Mutations at the interface of a nanobody with a Clostridioides difficile oxidoreductase

The starting design was a 126-residue nanobody, modelled with its CDR3 along a strand of an SDR family NAD(P)-dependent oxidoreductase from Clostridioides difficile and its CDR2 against a helix. All structures and outcomes described here were computed, not measured. Both chains are numbered sequentially.

Target: MRKVALVVGGGRSLGEYLSKHLAKVGYNVAIADLNEDNAKKVAEEIKTEFGCKSVGYGCNAIDERQVISTVKAIENDFDRIDLLVYNAGVAVSNKLTDFGY

Starting design: QVQLVESGGGLVQPGGSLRLSCAASGSLFSLSTMGWYRQAPGKQRELVAHIGLIGNTNYADSVKGRFTISRDNAKNTVYLQMNSLKPEDTAVYYCNERSLGVIINGRVIADGYESWGQGTQVTVSS

This is the structural model for those sequences.
């Protein structure tokens, strides 16, 4: 069963890049972003480019109730969550270069 | 080092009940999806039930309505309440843990892992 990554802040900039990288290395990808349209766009691009499962969700990641609701939706859609990548509301750190970009 | 220890198996008559427990040690239990699988002689191991990080449950069709999975994060323990047991429920029952990996702003906070218990025998004798 293919592992599932949840990328918070995955609908834009660096989160989008990380989401596509995870799809490339073999994850199905759930994308959460404050901007639901951006999350859905990235998910469609992932499905097209990598042929894996991806779904976008609108979520305000500082709102615990929205986070819980989103995790429930993801578990219903994907049956599992194996990796959480949080990349929202923080400037790019030097550690990003450790992913081989 | 993660260790999962199952208990509560045994011999029971059809229609009876058993409660399985799985105690986890060395585990990031609250970050884990916990599950019960079973393997009957000559058959492949199959999913019985999962319980997710926030308590979402999923059951195999063959056990829905009869079995209940639950977890106690304070005790690092997952349970399987098995009611209305049938001979076809006879199997070795295994506890499974799938821990969530976590990366925050490019930093690995936790590695994901999967772990299995040794199994406990459940026998439902006609």
């Amino acid at each position: 069963m293919r592992k599932v990554a949840l990328v918070v802040g995955g609908g834009r900039s660096l989160g989008e890049y990380l989401s596509k990288h995870l799809a490339k290395v073999g994850y199905n990808v759930a994308i959460a972003d404050l901007n639901e349209d951006n999350a859905k766009k990235v998910a469609e691009e992932i499905k097209t480019e990598f042929g894996c499962k991806s779904v976008g969700y609108g979520c305000n990641a500082i709102d615990e109730r929205q986070v819980i609701s989103t995790v429930k939706a993801i578990e219903n859609d994907f049956d599992r969550i194996d990796l959480l990548v949080y990349n929202a509301g923080v400037a790019v750190s030097n550690k990003l270069t450790d992913f081989g970009y | 080092q993660v260790q999962l220890v199952e208990s509560g198996g045994g011999l029971v008559q059809p229609g009876g009940s058993l409660r399985l427990s799985c105690a986890a040690s060395g585990s990031l239990f609250s970050l884990s999806t916990m599950g019960w699988y079973r393997q009957a002689p000559g058959k492949q191991r199959e999913l019985v039930a999962h319980i997710g990080l926030i308590g979402n449950t999923n059951y195999a069709d063959s056990v829905k309505g009869r079995f209940t999975i639950s977890r106690d994060n304070a005790k690092n323990t997952v349970y399987l309440q098995m009611n209305s047991l049938k001979p076809e429920d006879t199997a070795v029952y295994y506890c499974n843990e799938r821990s969530l990996g976590v990366i925050i702003n490019g930093r690995v906070i936790a590695d994901g892992y999967e772990s299995w218990g040794q199994g406990t025998q459940v026998t439902v004798s006609s």

Binder G101, I103 and N105 formed backbone hydrogen bonds with target D82, L84 and Y86, while binder L100 packed against target I81 through L84. In CDR2, I54 rested on target I68, V71 and K72, and N56 hydrogen-bonded to target E75. Each variant was built on, and compared with, the best design so far (the working design).

T33D/G101A was predicted to be a poorer binder than the starting design. No reliable pose emerged. T33 had grazed target E75, which might repel an aspartate, and G101 had paired with the target strand, but the two effects could not be separated.

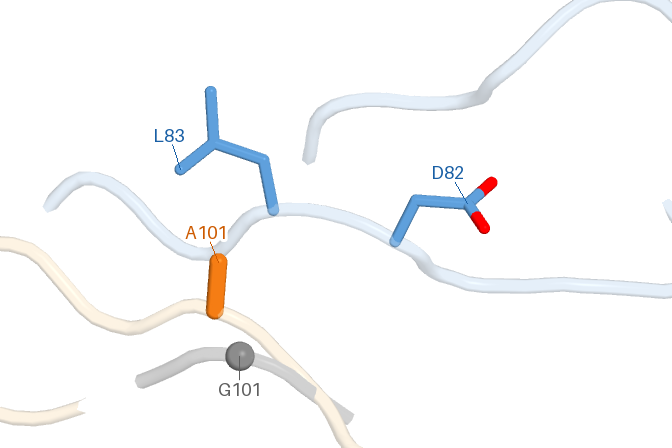
G101A beside target D82 and L83, with old side chains gray, new ones orange and target residues blue. Throughout, dashed lines are the polar contacts of just the one model drawn; the discussion ignores those that don't recur across predictions.

Introducing L53R/G106E was expected to weaken binding. The complex could not be modelled confidently. L53 had only brushed target E75 and G106 had no stable contact, so the original contacts offered little explanation.

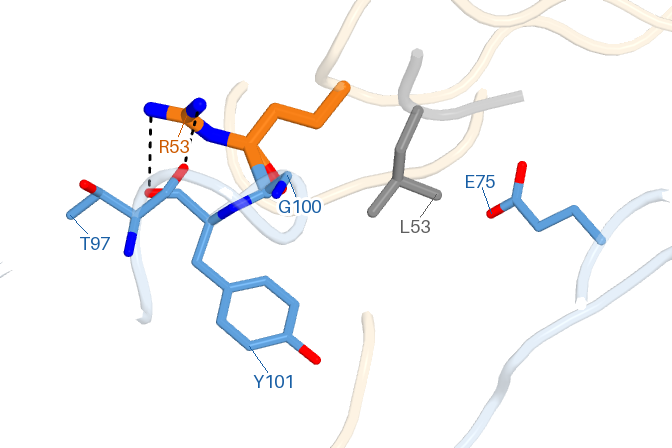
L53R with target E75, T97, G100 and Y101.

Under S30G/I54Y/I104Q, the predicted interface became much stronger, and this became the working design. Y54 kept target I68 and V71 and exchanged K72 for K95, suggesting that a larger ring could span both helices. Q104 added a hydrogen bond to target Y86 while preserving packing there, and G30 lightly touched target D98 and F99. Binder L53, N56 and R98 also gained packing on target V71, K72 and R80, respectively. No mutation could be credited alone.

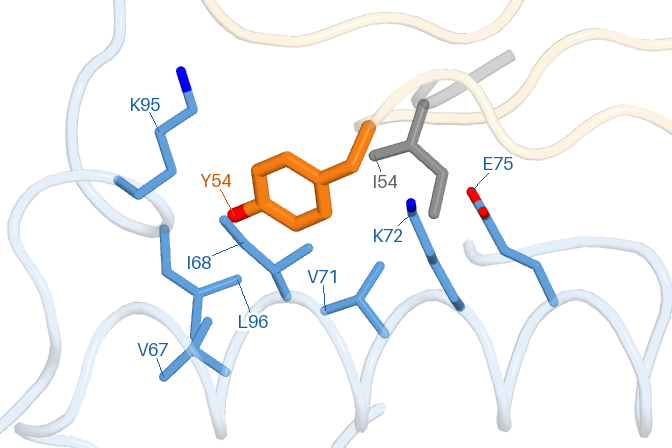
I54Y with target V67, I68, V71, K72, E75, K95 and L96.

The modelled grip of the L31P/H50Y variant tightened, and both mutations were carried forward. P31 packed on target F99 and Y101 in place of L96, plausibly because proline stacks well against aromatic rings. H50 had scarcely reached target D79, whereas Y50 lay against target E75 and hydrogen-bonded to its backbone. Binder E114 also gained a salt bridge with target R80.

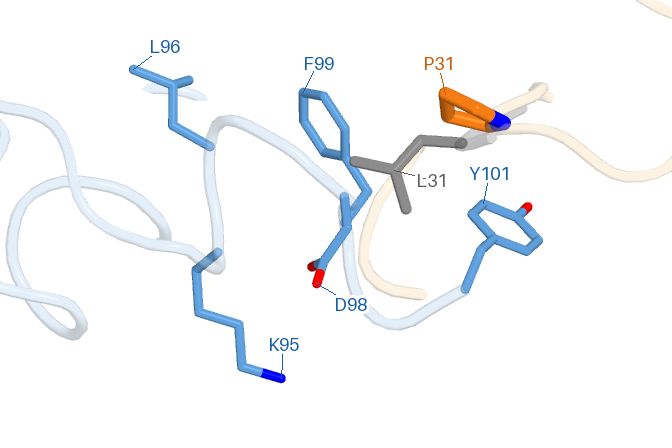
L31P with target K95, L96, D98, F99 and Y101.

The predicted affinity of L53W/N56V sank far below that of the working design. L53 had packed on target V71, I81 and F99, with a backbone hydrogen bond to E75. W53 retained only F99, perhaps being too bulky for the site. V56 packed on the helix but could not reproduce the asparagine's hydrogen bond to target E75. Binder Y50 also moved from target E75 to D79.

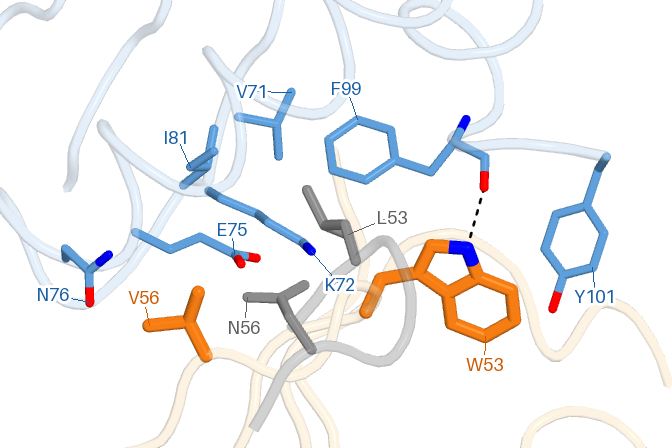
L53W/N56V with target V71, K72, E75, N76, I81, F99 and Y101.

S32N/Q104A was predicted to be a better binder and became the working design. N32 just reached target Y101, where S32 had no steady contact. A104 packed on target Y86, as Q104 had, so a long side chain seemed unnecessary there. These small changes did not clearly explain the gain.

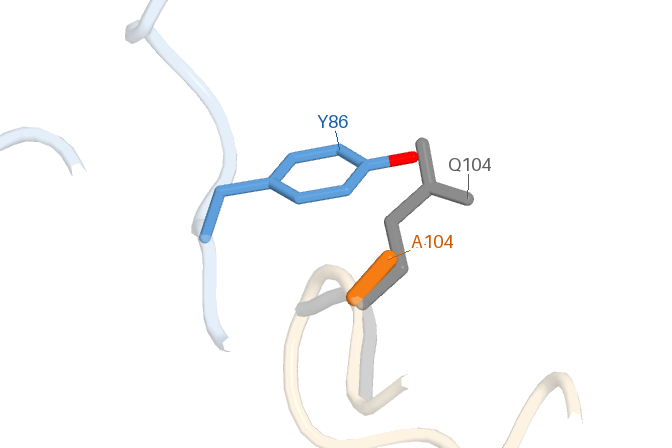
Q104A with target Y86.

With V102T/N105S, binding was expected to stay about the same, and the working design was kept. T102, similar in shape to valine, still packed on target L84. S105 preserved the hydrogen bonds to target Y86 and A88 but lost packing on N87. Binder Y37 and W116 left target M1, and binder R98 lost a salt bridge with target D82, at no evident net cost.

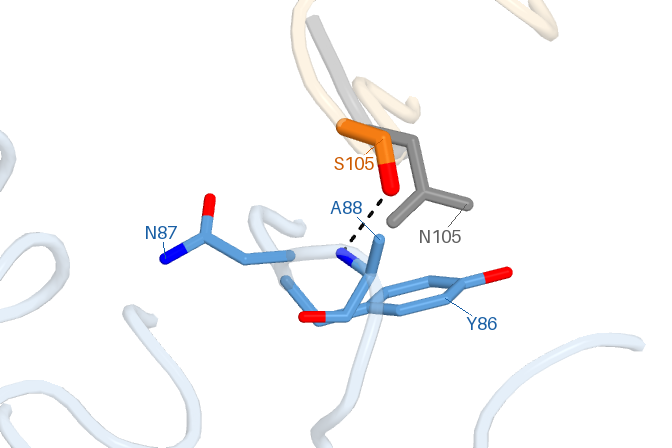
N105S with target Y86, N87 and A88.

Under N56Y/L100K, the predicted interface became much weaker. No dependable pose remained. L100 had nestled among target I81, L83, L84 and F99, a nonpolar setting probably ill suited to lysine's charge. Tyrosine also replaced the small amide that had bonded to target E75.

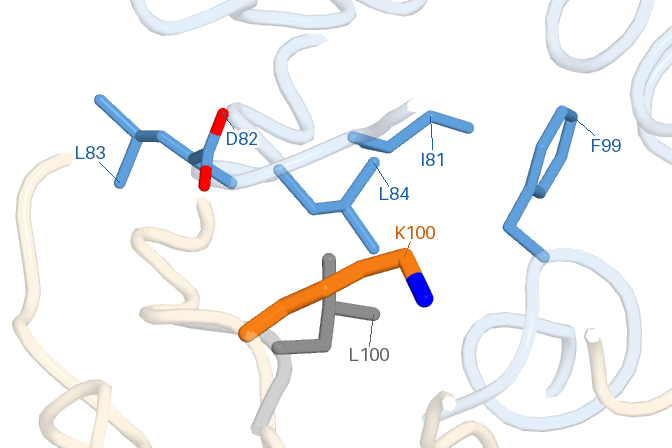
L100K with target I81, D82, L83, L84 and F99.

The modelled grip of the Y54R/G106I variant loosened greatly. Y54 had packed on target I68, V71, K95 and F99 and hydrogen-bonded to the K95 backbone. In a shifted pose, R54 instead formed a salt bridge with target D98, apparently a poor substitute for the ring's packing. I106 lost the glycine's faint contact with target N87, and binder P31 left target F99.

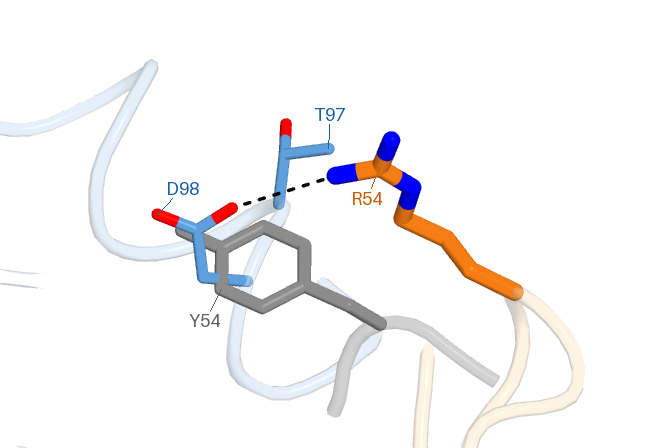
Y54R with target T97 and D98, the old binder laid onto the new pose.

The predicted affinity of I103M/E114R fell far below that of the working design. No pose could be assigned with confidence. I103 had packed on target L83 within the strand pairing, and E114 had formed a salt bridge with target R80. Reversing that charge plausibly turned attraction into repulsion, although methionine may also have contributed.

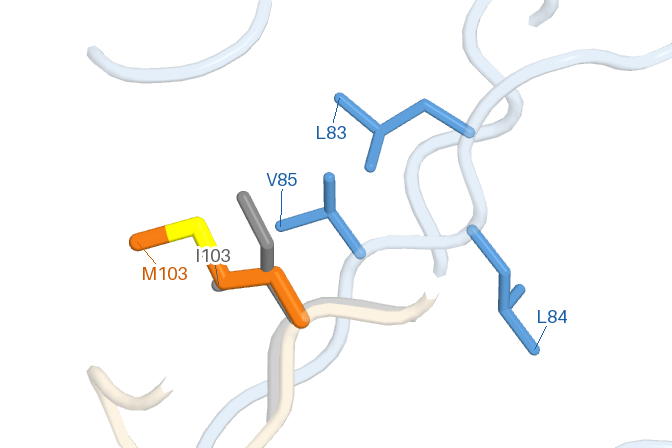
I103M with target L83, L84 and V85.

N32F/G52I was predicted to be a much poorer binder. Both sites had barely met the target, and both gained packing, F32 on target V71, I81 and F99, and I52 on target E75. However, binder P31, Y37 and L47 lost their contacts with target F99, M1 and D79, respectively. The added bulk seemed to displace existing interactions.

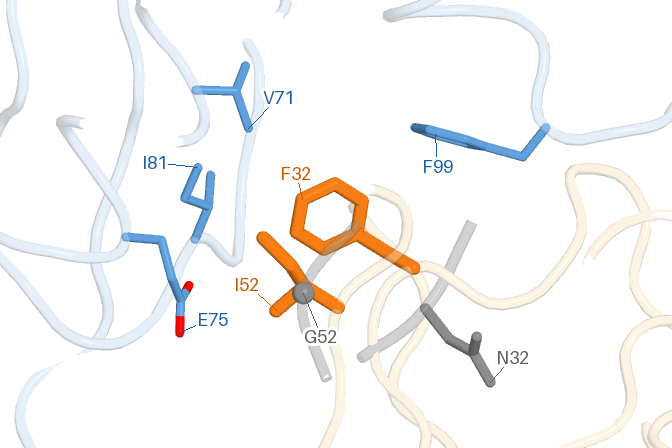
N32F/G52I with target V71, E75, I81 and F99.

Introducing L100P/G101E was expected to weaken binding. P100 kept target I81, D82 and F99 but lost L83 and L84, consistent with its shorter reach. E101 retained the glycine's backbone hydrogen bonds and packed on target L83, so a side chain here did not necessarily break the pairing. Binder Y54 lost target F99 and its hydrogen bond to target K95.

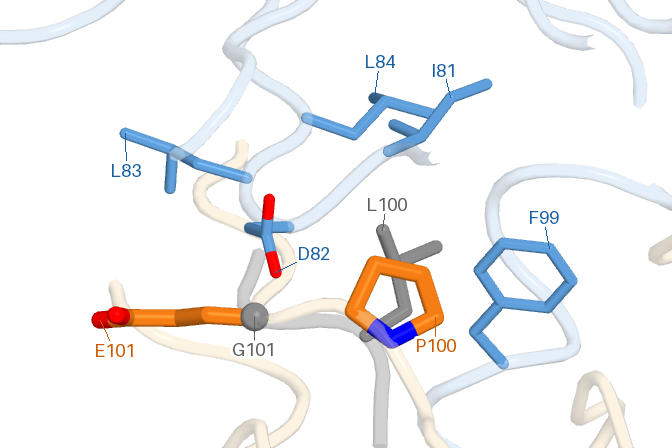
L100P/G101E with target I81, D82, L83, L84 and F99.

Under L100H/I103M/N105R, the predicted interface became far weaker. H100 hydrogen-bonded to the backbone of target L96 but gave up L83, L84 and F99. M103 lost packing on target L83, and R105 lost target N87 and the hydrogen bond to A88. Binder L53 also left target I81 and F99. The backbone pairing survived, suggesting that it needed the support of nonpolar packing.

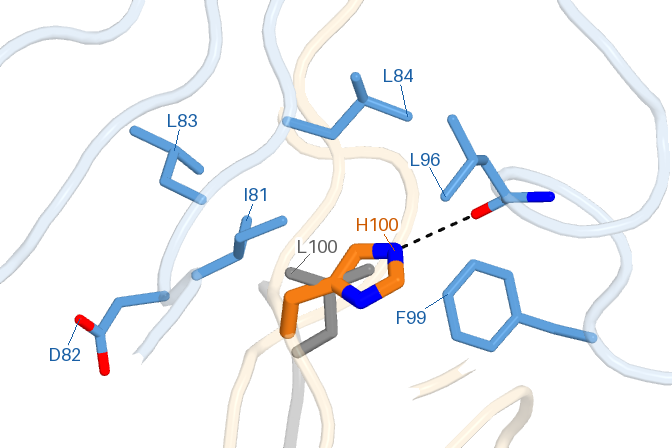
L100H with target I81, D82, L83, L84, L96 and F99.

The modelled grip of the N56E/I103F/E114L variant loosened sharply. No credible pose was found. E56 put a negative charge where asparagine had bonded to target E75, F103 added bulk beside target L83, and L114 could not form a salt bridge with target R80. Any of these might have been responsible.

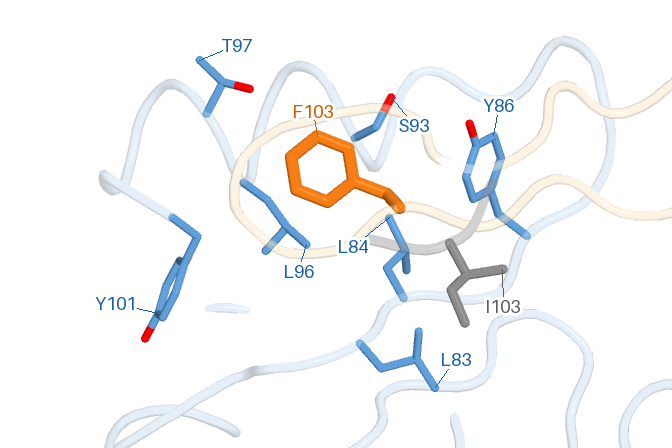
I103F with target L83, L84, Y86, S93, L96, T97 and Y101.

The predicted affinity of G52K/V102Y dropped far below that of the working design. The pose was undetermined. G52 had skimmed target E75 and V102 had packed on target L84. Lysine could in principle pair with E75, but the outcome, like that of N32F/G52I, was consistent with limited room at binder position 52. The tyrosine's share was unresolved.

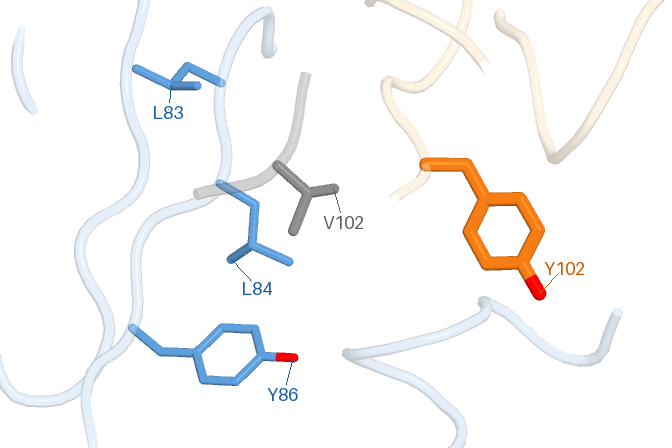
V102Y with target L83, L84 and Y86, the variant laid onto the earlier design's pose.

P31L/Y50H/N105S was predicted to be a much poorer binder. The pose shifted. L31 lacked the proline's contacts with target F99 and Y101, and H50 lost target E75 and only brushed D79. S105 kept just its backbone bond to target Y86, and binder N56 switched from target E75 to N76. Since N105S had been tolerated alongside V102T, reverting positions 31 and 50 was the likelier cause.

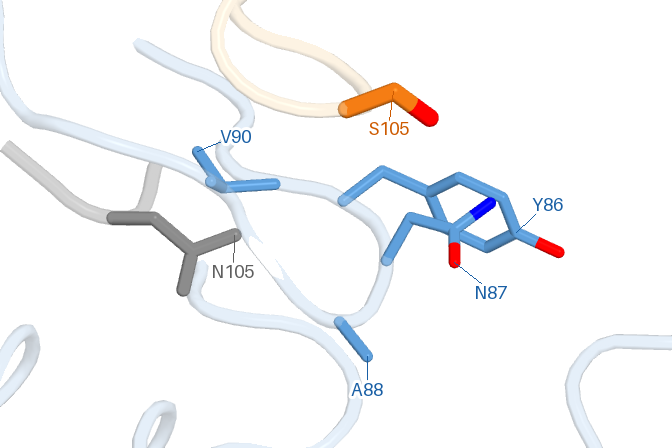
N105S with target Y86, N87, A88 and V90, the old binder laid onto the new pose.

The best design overall carried S30G/L31P/S32N/H50Y/I54Y/I104A. It had a confidently modelled interface and was predicted to bind far better than the starting design.

Final design: QVQLVESGGGLVQPGGSLRLSCAASGSLFGPNTMGWYRQAPGKQRELVAYIGLYGNTNYADSVKGRFTISRDNAKNTVYLQMNSLKPEDTAVYYCNERSLGVIANGRVIADGYESWGQGTQVTVSS

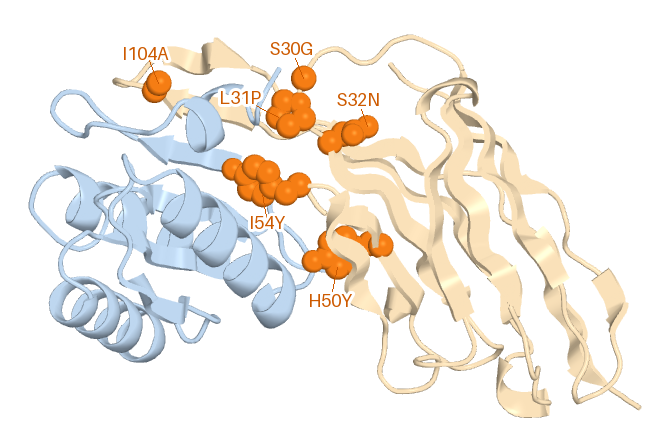
The final complex, with the target pale blue, the binder pale orange and side chains differing from the start as orange spheres.

Although no mutation was tested alone, the predictions favored a CDR3 paired through its backbone with target D82, L84 and Y86, supported by aliphatic L100 and I103 against target L83. Small side chains sufficed at binder positions 102, 104 and 105. The nonpolar surface around target V71 and F99 suited binder L53, Y54 and P31. Target E75 suited the neutral hydrogen-bonding groups of binder Y50 and N56, and target R80 an acidic residue at binder position 114. The predictions disfavored variants that added bulk at binder positions 52, 53 or 103, put charge at 53, 54 or 100, replaced N56, G101 or G106, or removed the negative charge at 114.